The target is a DUF427 domain-containing protein.

Target sequence: MAIARWNGEIIAESDKTEMVEGNHYFPLESVHAQYLRPSDTTSVCPWKGTANYYTLHVDGEDNPDAAWFYAEPKDAAANIKGHVAFWKGVEISD

Starting binder sequence: QMSEKEKKEYIKNRLEELVGKGLMEEAVKLMEENGVKAKQLLKMPFPMLKLIVNYYIKELEKQQ

This is the structural model for those sequences.
């Protein structure tokens, strides 16, 4: 069971995460949607593809672009399709 | 991939299905009060958009 926490709240928890490059990738549906805000940010990884981002909003505090998601990952990253990962102070425990 | 038009129609249909047309403006207001700006949302991949929209639909169902 992997658990993502930020600002005192559980953001996501799942026993079905994928591990890629030391990051836990959570099924998107395991994320607590009340904490999610849209973002215009994207980034490109040469082998994973293009990531879109969410901002996390917890108890009045924002963590901009703290979650990323590859909607159409390249073949080498197919196992993270439908999954979201976290950074920027989001704590993962397993 | 869904176009912005298709995403907008999804949101409209879900809101109308759940809360009726009389409450659609309240649903948009609730989303905006929580920092969910429609213009940003419509640019997101559909799975990311759907997760947020379905959350607010469920919140409005609780108010019925």
């Amino acid at each position: 069971m992997a658990i993502a926490r930020w600002n005192g709240e559980i953001i996501a928890e799942s026993d079905k995460t994928e591990m890629v490059e030391g990051n836990h990738y959570f099924p998107l549906e395991s994320v607590h949607a009340q904490y999610l805000r849209p973002s215009d940010t994207t980034s490109v990884c040469p082998w994973k593809g293009t990531a879109n981002y969410y901002t996390l909003h917890v108890d009045g505090e924002d963590n901009p672009d703290a979650a990323w998601f590859y909607a159409e990952p390249k073949d080498a990253a197919a196992n993270i399709k439908g999954h979201v990962a976290f950074w920027k102070g989001v704590e993962i425990s397993d | 991939q869904m176009s912005e038009k298709e995403k907008k129609e999804y949101i409209k249909n879900r809101l109308e299905e759940l809360v009726g047309k009389g409450l659609m403006e309240e649903a948009v207001k609730l989303m905006e009060e929580n920092g969910v700006k429609a213009k940003q949302l419509l640019k997101m991949p559909f799975p990311m958009l759907k997760l947020i929209v379905n959350y607010y639909i469920k919140e409005l169902e609780k108010q019925q």

All structures and outcomes described here come from computation, and none has been measured by experiment.

## Variant 1: Q40T

The starting binder is the first reference, the design against which a variant is judged. Its Q40, in helix 3, rests against target P38. Predicted engagement of the target wanes with Q40T, and the reference stands. Threonine still touches P38, so the longer, unbranched glutamine may simply fit this surface better.

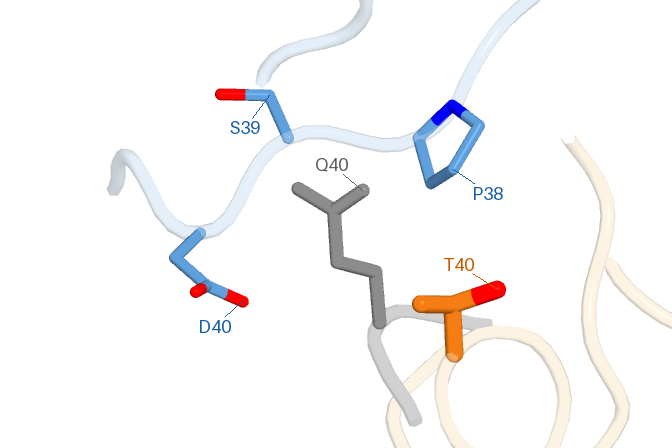
Q40T beside target P38, S39 and D40, with the old side chain in gray, the new one in orange and target residues in blue. Only one of the repeated predictions is pictured each time, with dashes for its possible hydrogen bonds; the discussion ignores those that don't recur across predictions.

## Variant 2: P45S

Binder P45, in the loop before helix 4, lies against target N52 and A71. The P45S change is predicted to hurt binding badly and is dropped. The variant cannot be placed reliably on the target. Proline offers a compact nonpolar ring and restricts the backbone, and serine probably gives up both advantages.

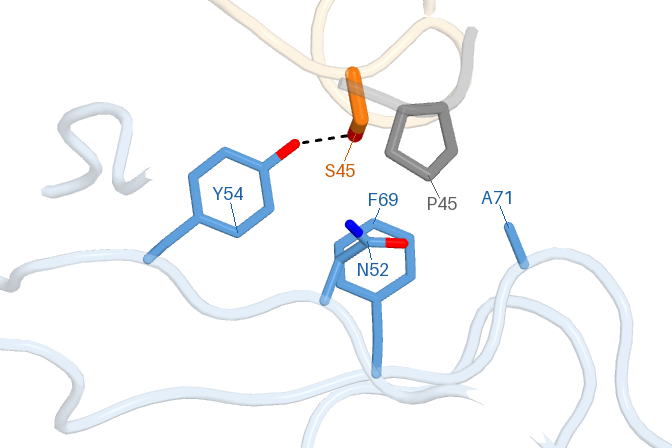
P45S with target N52, Y54, F69 and A71.

## Variant 3: A38L

Binder A38, in helix 3, makes no lasting contact with the target. With A38L in place, the target is predicted to be engaged better, and this variant becomes the reference. Leucine makes no lasting contact either, so the interface does not explain the gain. Better packing within the binder is one possibility.

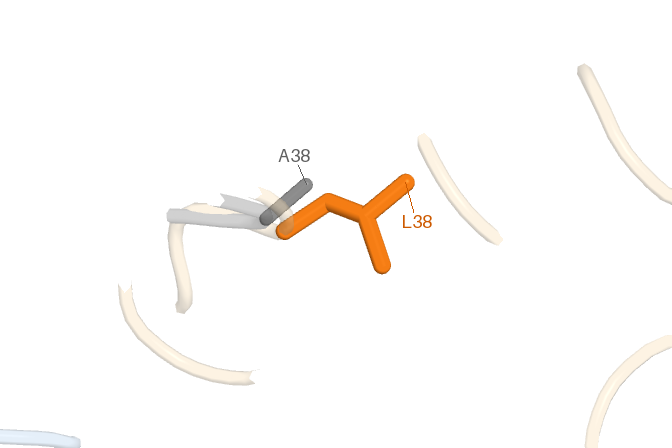
A38L, with no target residue near enough to be drawn.

## Variant 4: P47R

Binder P47, in helix 4, sits against target F69. P47R is a large predicted regression from the reference and is set aside. No dependable binding geometry emerges. A long, charged arginine is plausibly a poor substitute for a small, rigid ring beside an aromatic side chain.

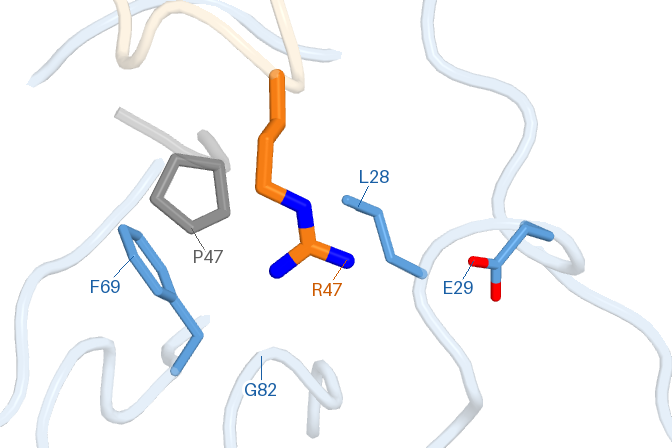
P47R among target L28, E29, F69 and G82.

## Variant 5: V28I/Y56W

Binder V28, in helix 2, has no steady partner on the target, while Y56, in helix 4, grazes target R37. Edited by V28I/Y56W, the binder is expected to bind far less strongly, so neither replacement is kept. I28 also lacks a partner, and W56 still only grazes R37. The contacts leave the loss unexplained, although either larger side chain might disturb the binder's own packing.

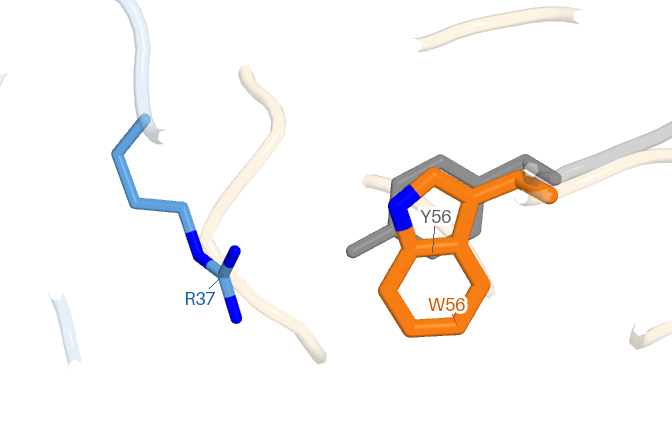
Y56W next to target R37.

## Variant 6: V19F/M48H

Binder V19, in helix 1, makes no consistent target contact. M48, in helix 4, lies against target N52, Y53, Y54 and F69 and forms a backbone hydrogen bond to Y54. Computed affinity improves with V19F/M48H, and both replacements join A38L in the reference.

H48 nestles against target L28, Y54 and F69 and hydrogen-bonds to Y54. Binder F19 gains no contact, and P45 loses touch with target N52. Histidine may suit this aromatic patch because it combines a flat ring with polar nitrogens, but its contribution cannot be separated from that of V19F.

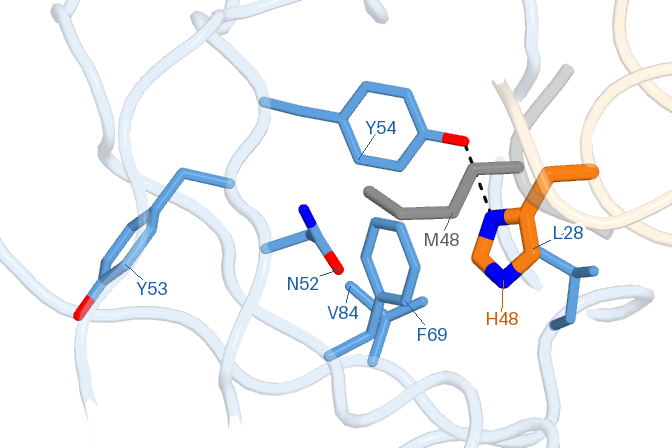
M48H with target L28, N52, Y53, Y54, F69 and V84.

## Variant 7: V36I/Y55S

Binder V36, in the loop after helix 2, touches target P38, and Y55, in helix 4, covers target A33 and Q34. Modelled engagement by the V36I/Y55S variant falls sharply, leaving the reference unchanged. I36 still meets P38, while S55 touches A33 and hydrogen-bonds to the backbone of Q34. Binder Q40 also reaches target D40. The added contacts may be too little to repay the loss of an aromatic ring, though the bulkier I36 could share the blame.

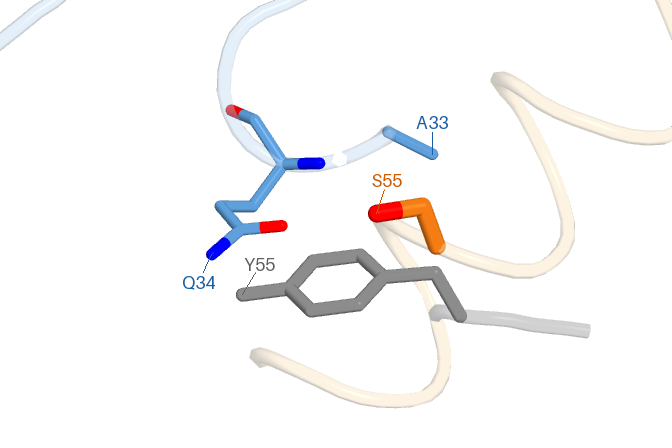
Y55S beside target A33 and Q34.

## Variant 8: P47Y/H48L

In the current reference, binder P47 only brushes target L28, while H48 contacts target L28, Y54 and F69. The P47Y/H48L change is predicted to hurt binding severely and is discarded. The complex has no reliable arrangement. Leucine cannot make histidine's side-chain hydrogen bonds, and tyrosine is much bulkier than proline, so either could be responsible.

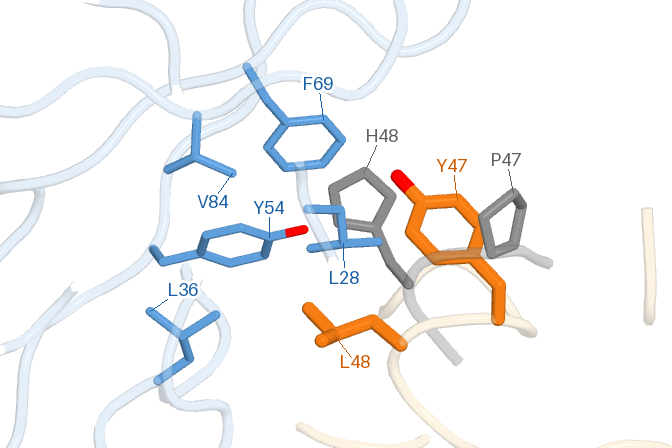
P47Y/H48L with target L28, L36, Y54, F69 and V84.

## Variant 9: H48V/Y55D

Both replacements fall in binder helix 4, where H48 hydrogen-bonds to target Y54 and Y55 rests on target A33 and Q34. With H48V/Y55D in place, predicted engagement is far worse than for the reference, which is retained. The binder's position becomes uncertain. Removing both rings probably strips packing surface from the helix, and aspartate would also bring a charge toward nonpolar A33.

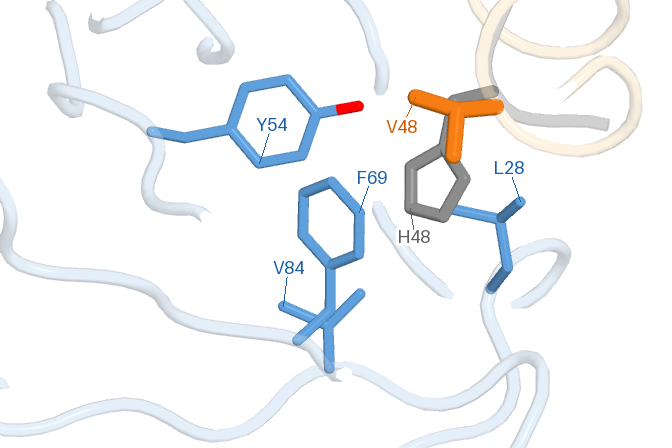
H48V, laid onto the earlier design's pose, with target L28, Y54, F69 and V84.

## Variant 10: N34Y

Binder N34, in helix 2, forms a backbone hydrogen bond to target R37. N34Y marks a steep predicted regression and is not carried forward. Tyrosine preserves that bond, so the contacts do not account for the result. Asparagine often favors the backbone shapes found where a helix ends, and it may serve that role here.

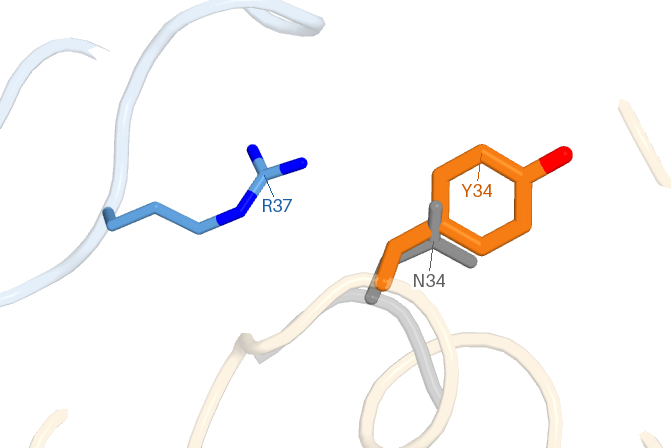
N34Y near target R37.

## Variant 11: M44V/L51A

Binder M44, in the loop before helix 4, spans target P38 and Y54, and L51, within that helix, meets target L28 and A33. With M44V/L51A, the binder is expected to hold the target much less strongly, and the reference stays.

V44 reaches only P38, and A51 scarcely meets A33. Binder Y55 also loses target A33, although binder V36 gains contact with target R37 and H48 gains a hydrogen bond to the backbone of target G82. Shortening both side chains probably leaves the nonpolar surface poorly covered, with the share of each unknown.

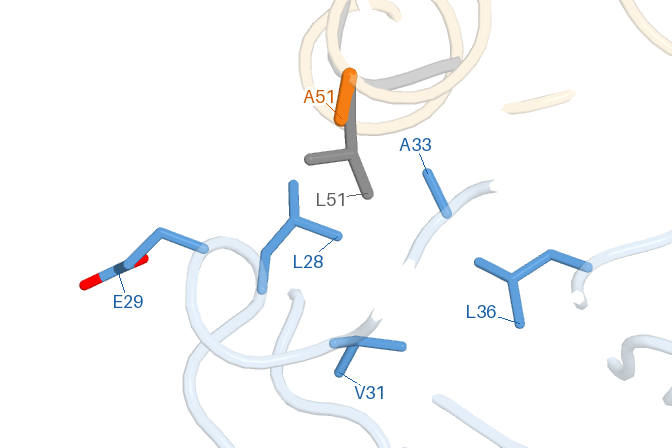
L51A among target L28, E29, V31, A33 and L36.

## Variant 12: E17K/G35E

Binder E17, in helix 1, has no lasting target contact, and G35, in the loop after helix 2, lightly touches target R37 and P38. Predicted affinity improves with E17K/G35E, and the pair enters the reference. E35 forms a salt bridge with R37, while K17 finds no partner on the target. The bridge is a plausible source of the gain, despite the nearby negative charge of target D62, but no variant separates the two replacements.

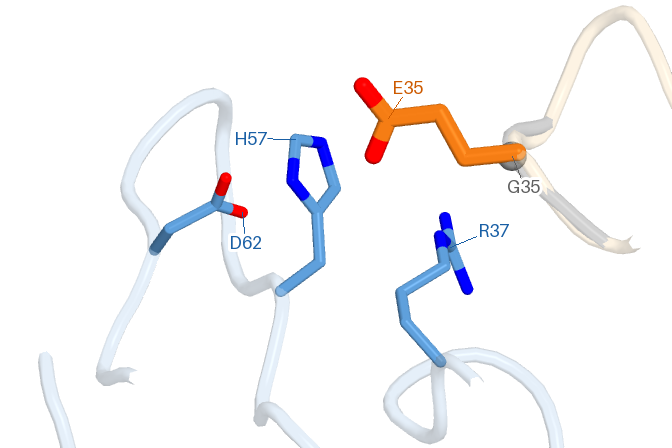
G35E with target R37, H57 and D62.

## Variant 13: Q40N/Y55F

Binder Q40 lies against target P38, and Y55 against target A33 and Q34. Computed engagement by the Q40N/Y55F variant weakens greatly, so the reference holds. Both new residues keep those partners, but binder V36 loses its contact with P38. A shorter amide or a missing hydroxyl may shift how the binder sits. Even conservative replacements can be costly as a pair.

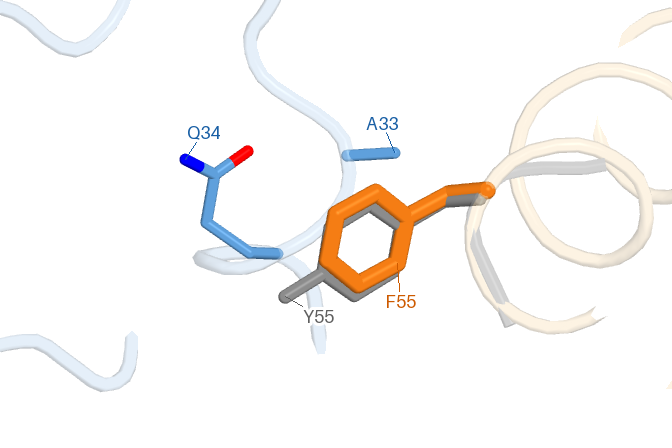
Y55F beside target A33 and Q34.

## Variant 14: Q40G

Here binder Q40, which leans on target P38, is replaced alone. The Q40G change is predicted to hurt binding and is not kept. Glycine makes no steady target contact and may also loosen helix 3. Since threonine keeps the contact and still fares worse, glutamine's reach or its comfort in a helix probably matters beyond merely touching P38.

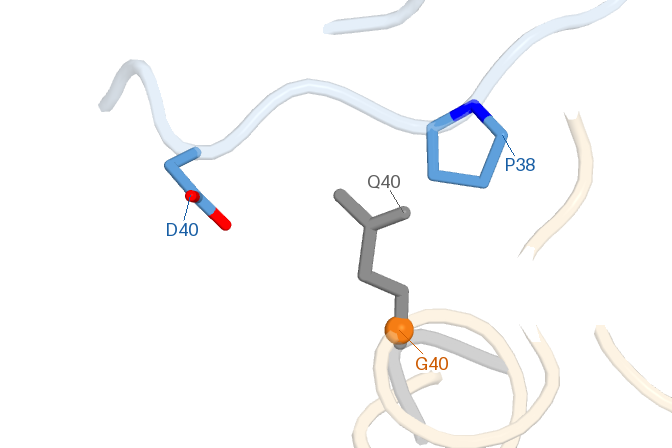
Q40G with target P38 and D40.

## Variant 15: H48V/Y55M

Binder H48 sits among target L28, Y54 and F69, and Y55 covers target A33 and Q34. With H48V/Y55M in place, modelled engagement is far poorer, and the reference is unchanged. No trustworthy placement is found. Uncharged methionine at position 55 does not rescue a binder carrying H48V. This casts suspicion on the valine shared with variant 9, although both variants also lose Y55.

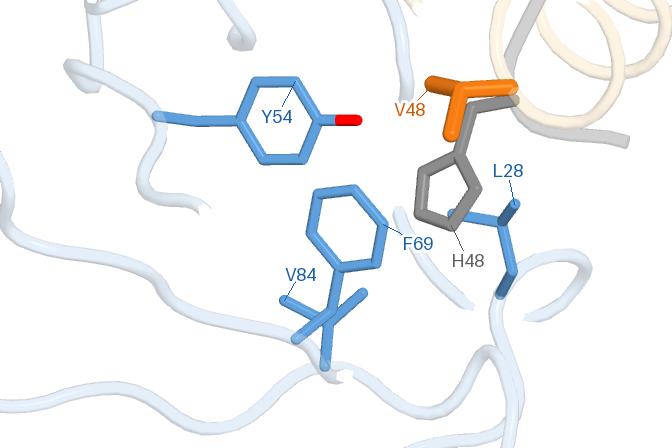
H48V among target L28, Y54, F69 and V84.

## Variant 16: N34Y/Y55L

Binder N34 has its backbone hydrogen bond to target R37, and Y55 contacts target A33 and Q34. N34Y/Y55L is a major computed regression and is rejected. The binder adopts a different pose, in which Y34 has no steady contact and L55 lies against target L36, R37 and P38. N34Y is already very costly alone, so the result says little about leucine itself.

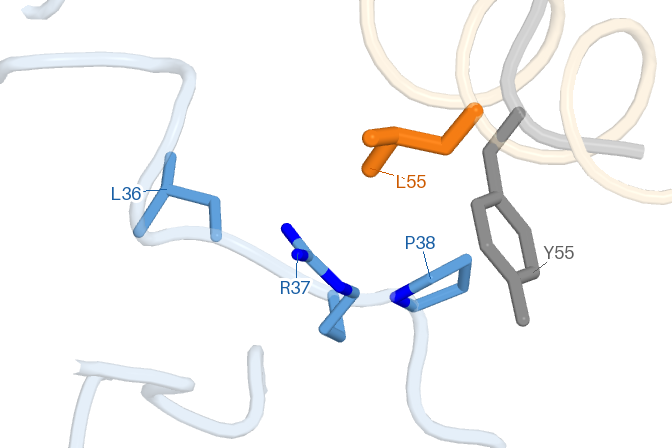
Y55L with target L36, R37 and P38, the old binder laid onto the new pose.

## Variant 17: E35Y/Y56N

Binder E35 pairs with target R37 near target D62, and Y56 skims the same arginine. Edited by E35Y/Y56N, the binder is expected to bind far more weakly, and the pair is dropped. Its position on the target is unresolved. Neutral tyrosine cannot form the salt bridge, a likely cost, though losing the ring at position 56 may also contribute.

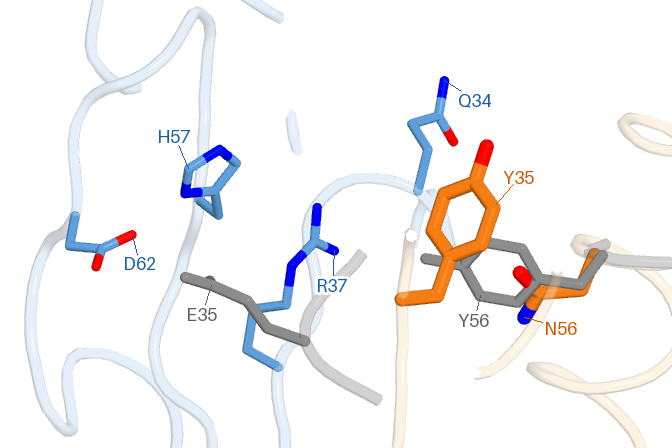
E35Y/Y56N, laid onto the earlier design's pose, with target Q34, R37, H57 and D62.

## Variant 18: P45F

Binder P45 now rests against target F69 and A71. Predicted affinity worsens greatly with P45F, so proline stays. The variant has no well-defined bound position. Because small, polar serine and large, nonpolar phenylalanine both fare badly, the loop probably depends on proline's shape and rigidity more than on hydrophobicity alone.

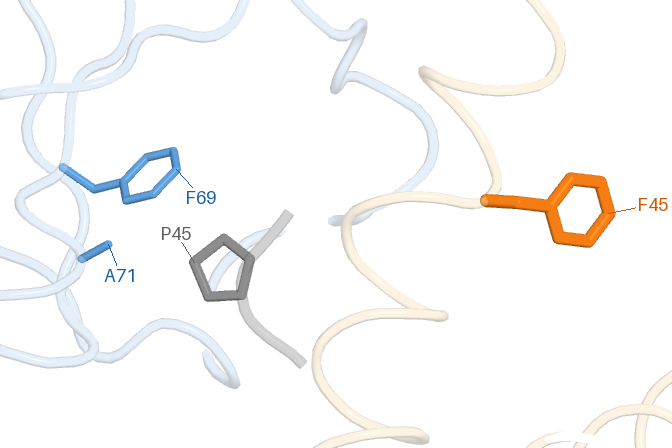
P45F, laid onto the earlier design's pose, with target F69 and A71.

## Variant 19: E35P/H48S

Binder E35 makes the salt bridge to target R37, while H48 contacts target L28, Y54 and F69. Predicted engagement by the E35P/H48S variant drops steeply, and the reference is retained. No reliable complex emerges. Proline removes the charge and constrains the loop, and serine removes the ring, so two separate parts of the interface may suffer together.

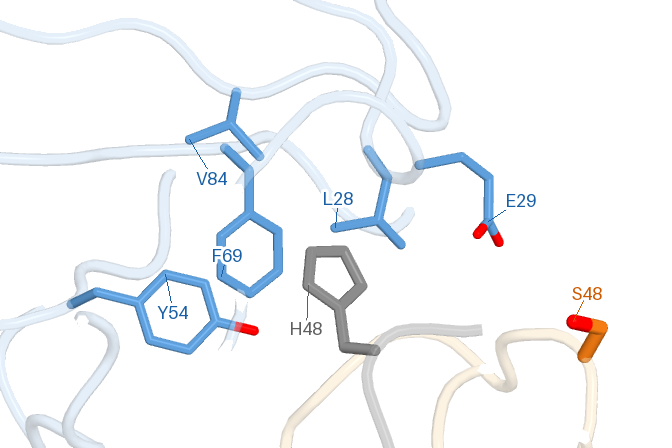
H48S, laid onto the earlier design's pose, with target L28, E29, Y54, F69 and V84.

## The final design

The best design is variant 12, which carries E17K/V19F/G35E/A38L/M48H. It is predicted to bind far better than the starting binder, and its interface is modelled with confidence.

Final binder sequence: QMSEKEKKEYIKNRLEKLFGKGLMEEAVKLMEENEVKLKQLLKMPFPHLKLIVNYYIKELEKQQ

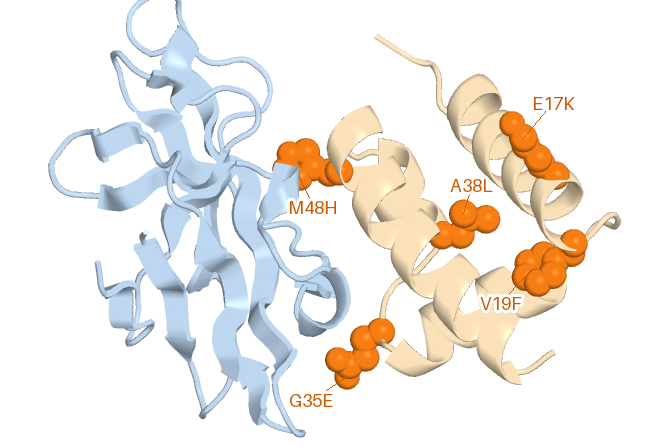
The whole final complex, with the target in pale blue, the binder in pale orange and side chains that differ from the start as orange spheres.

The predictions favor a binder whose helix 4 covers the target's nonpolar and aromatic surface. Binder H48 supplies a hydrogen-bonding ring at target Y54, flanked by L28 and F69. Binder L51 and I52 supply aliphatic bulk, the former against target L28 and A33 and the latter against Y54, while binder Y55 lays its ring over target A33 and Q34. Positions 48, 51 and 55 are changed only alongside others, and 52 not at all, so these individual preferences remain inferences.

Outside that helix, the predictions favor a rigid proline at binder position 45, asparagine at 34 and an acidic side chain at 35 facing target R37. Around target P38, they favor nonpolar V36 and the long side chains of Q40 and M44. Leucine at binder position 38 helps without a steady target contact, whereas the separate value of K17 and F19 is unknown.

The predictions argue against replacing binder P45 or P47, shortening the side chains that cover the target, and giving up the ring at 48, the tyrosines at 55 and 56 or the charge at 35. Where a variant trades substantial packing surface for a new hydrogen bond, they favor keeping the packing.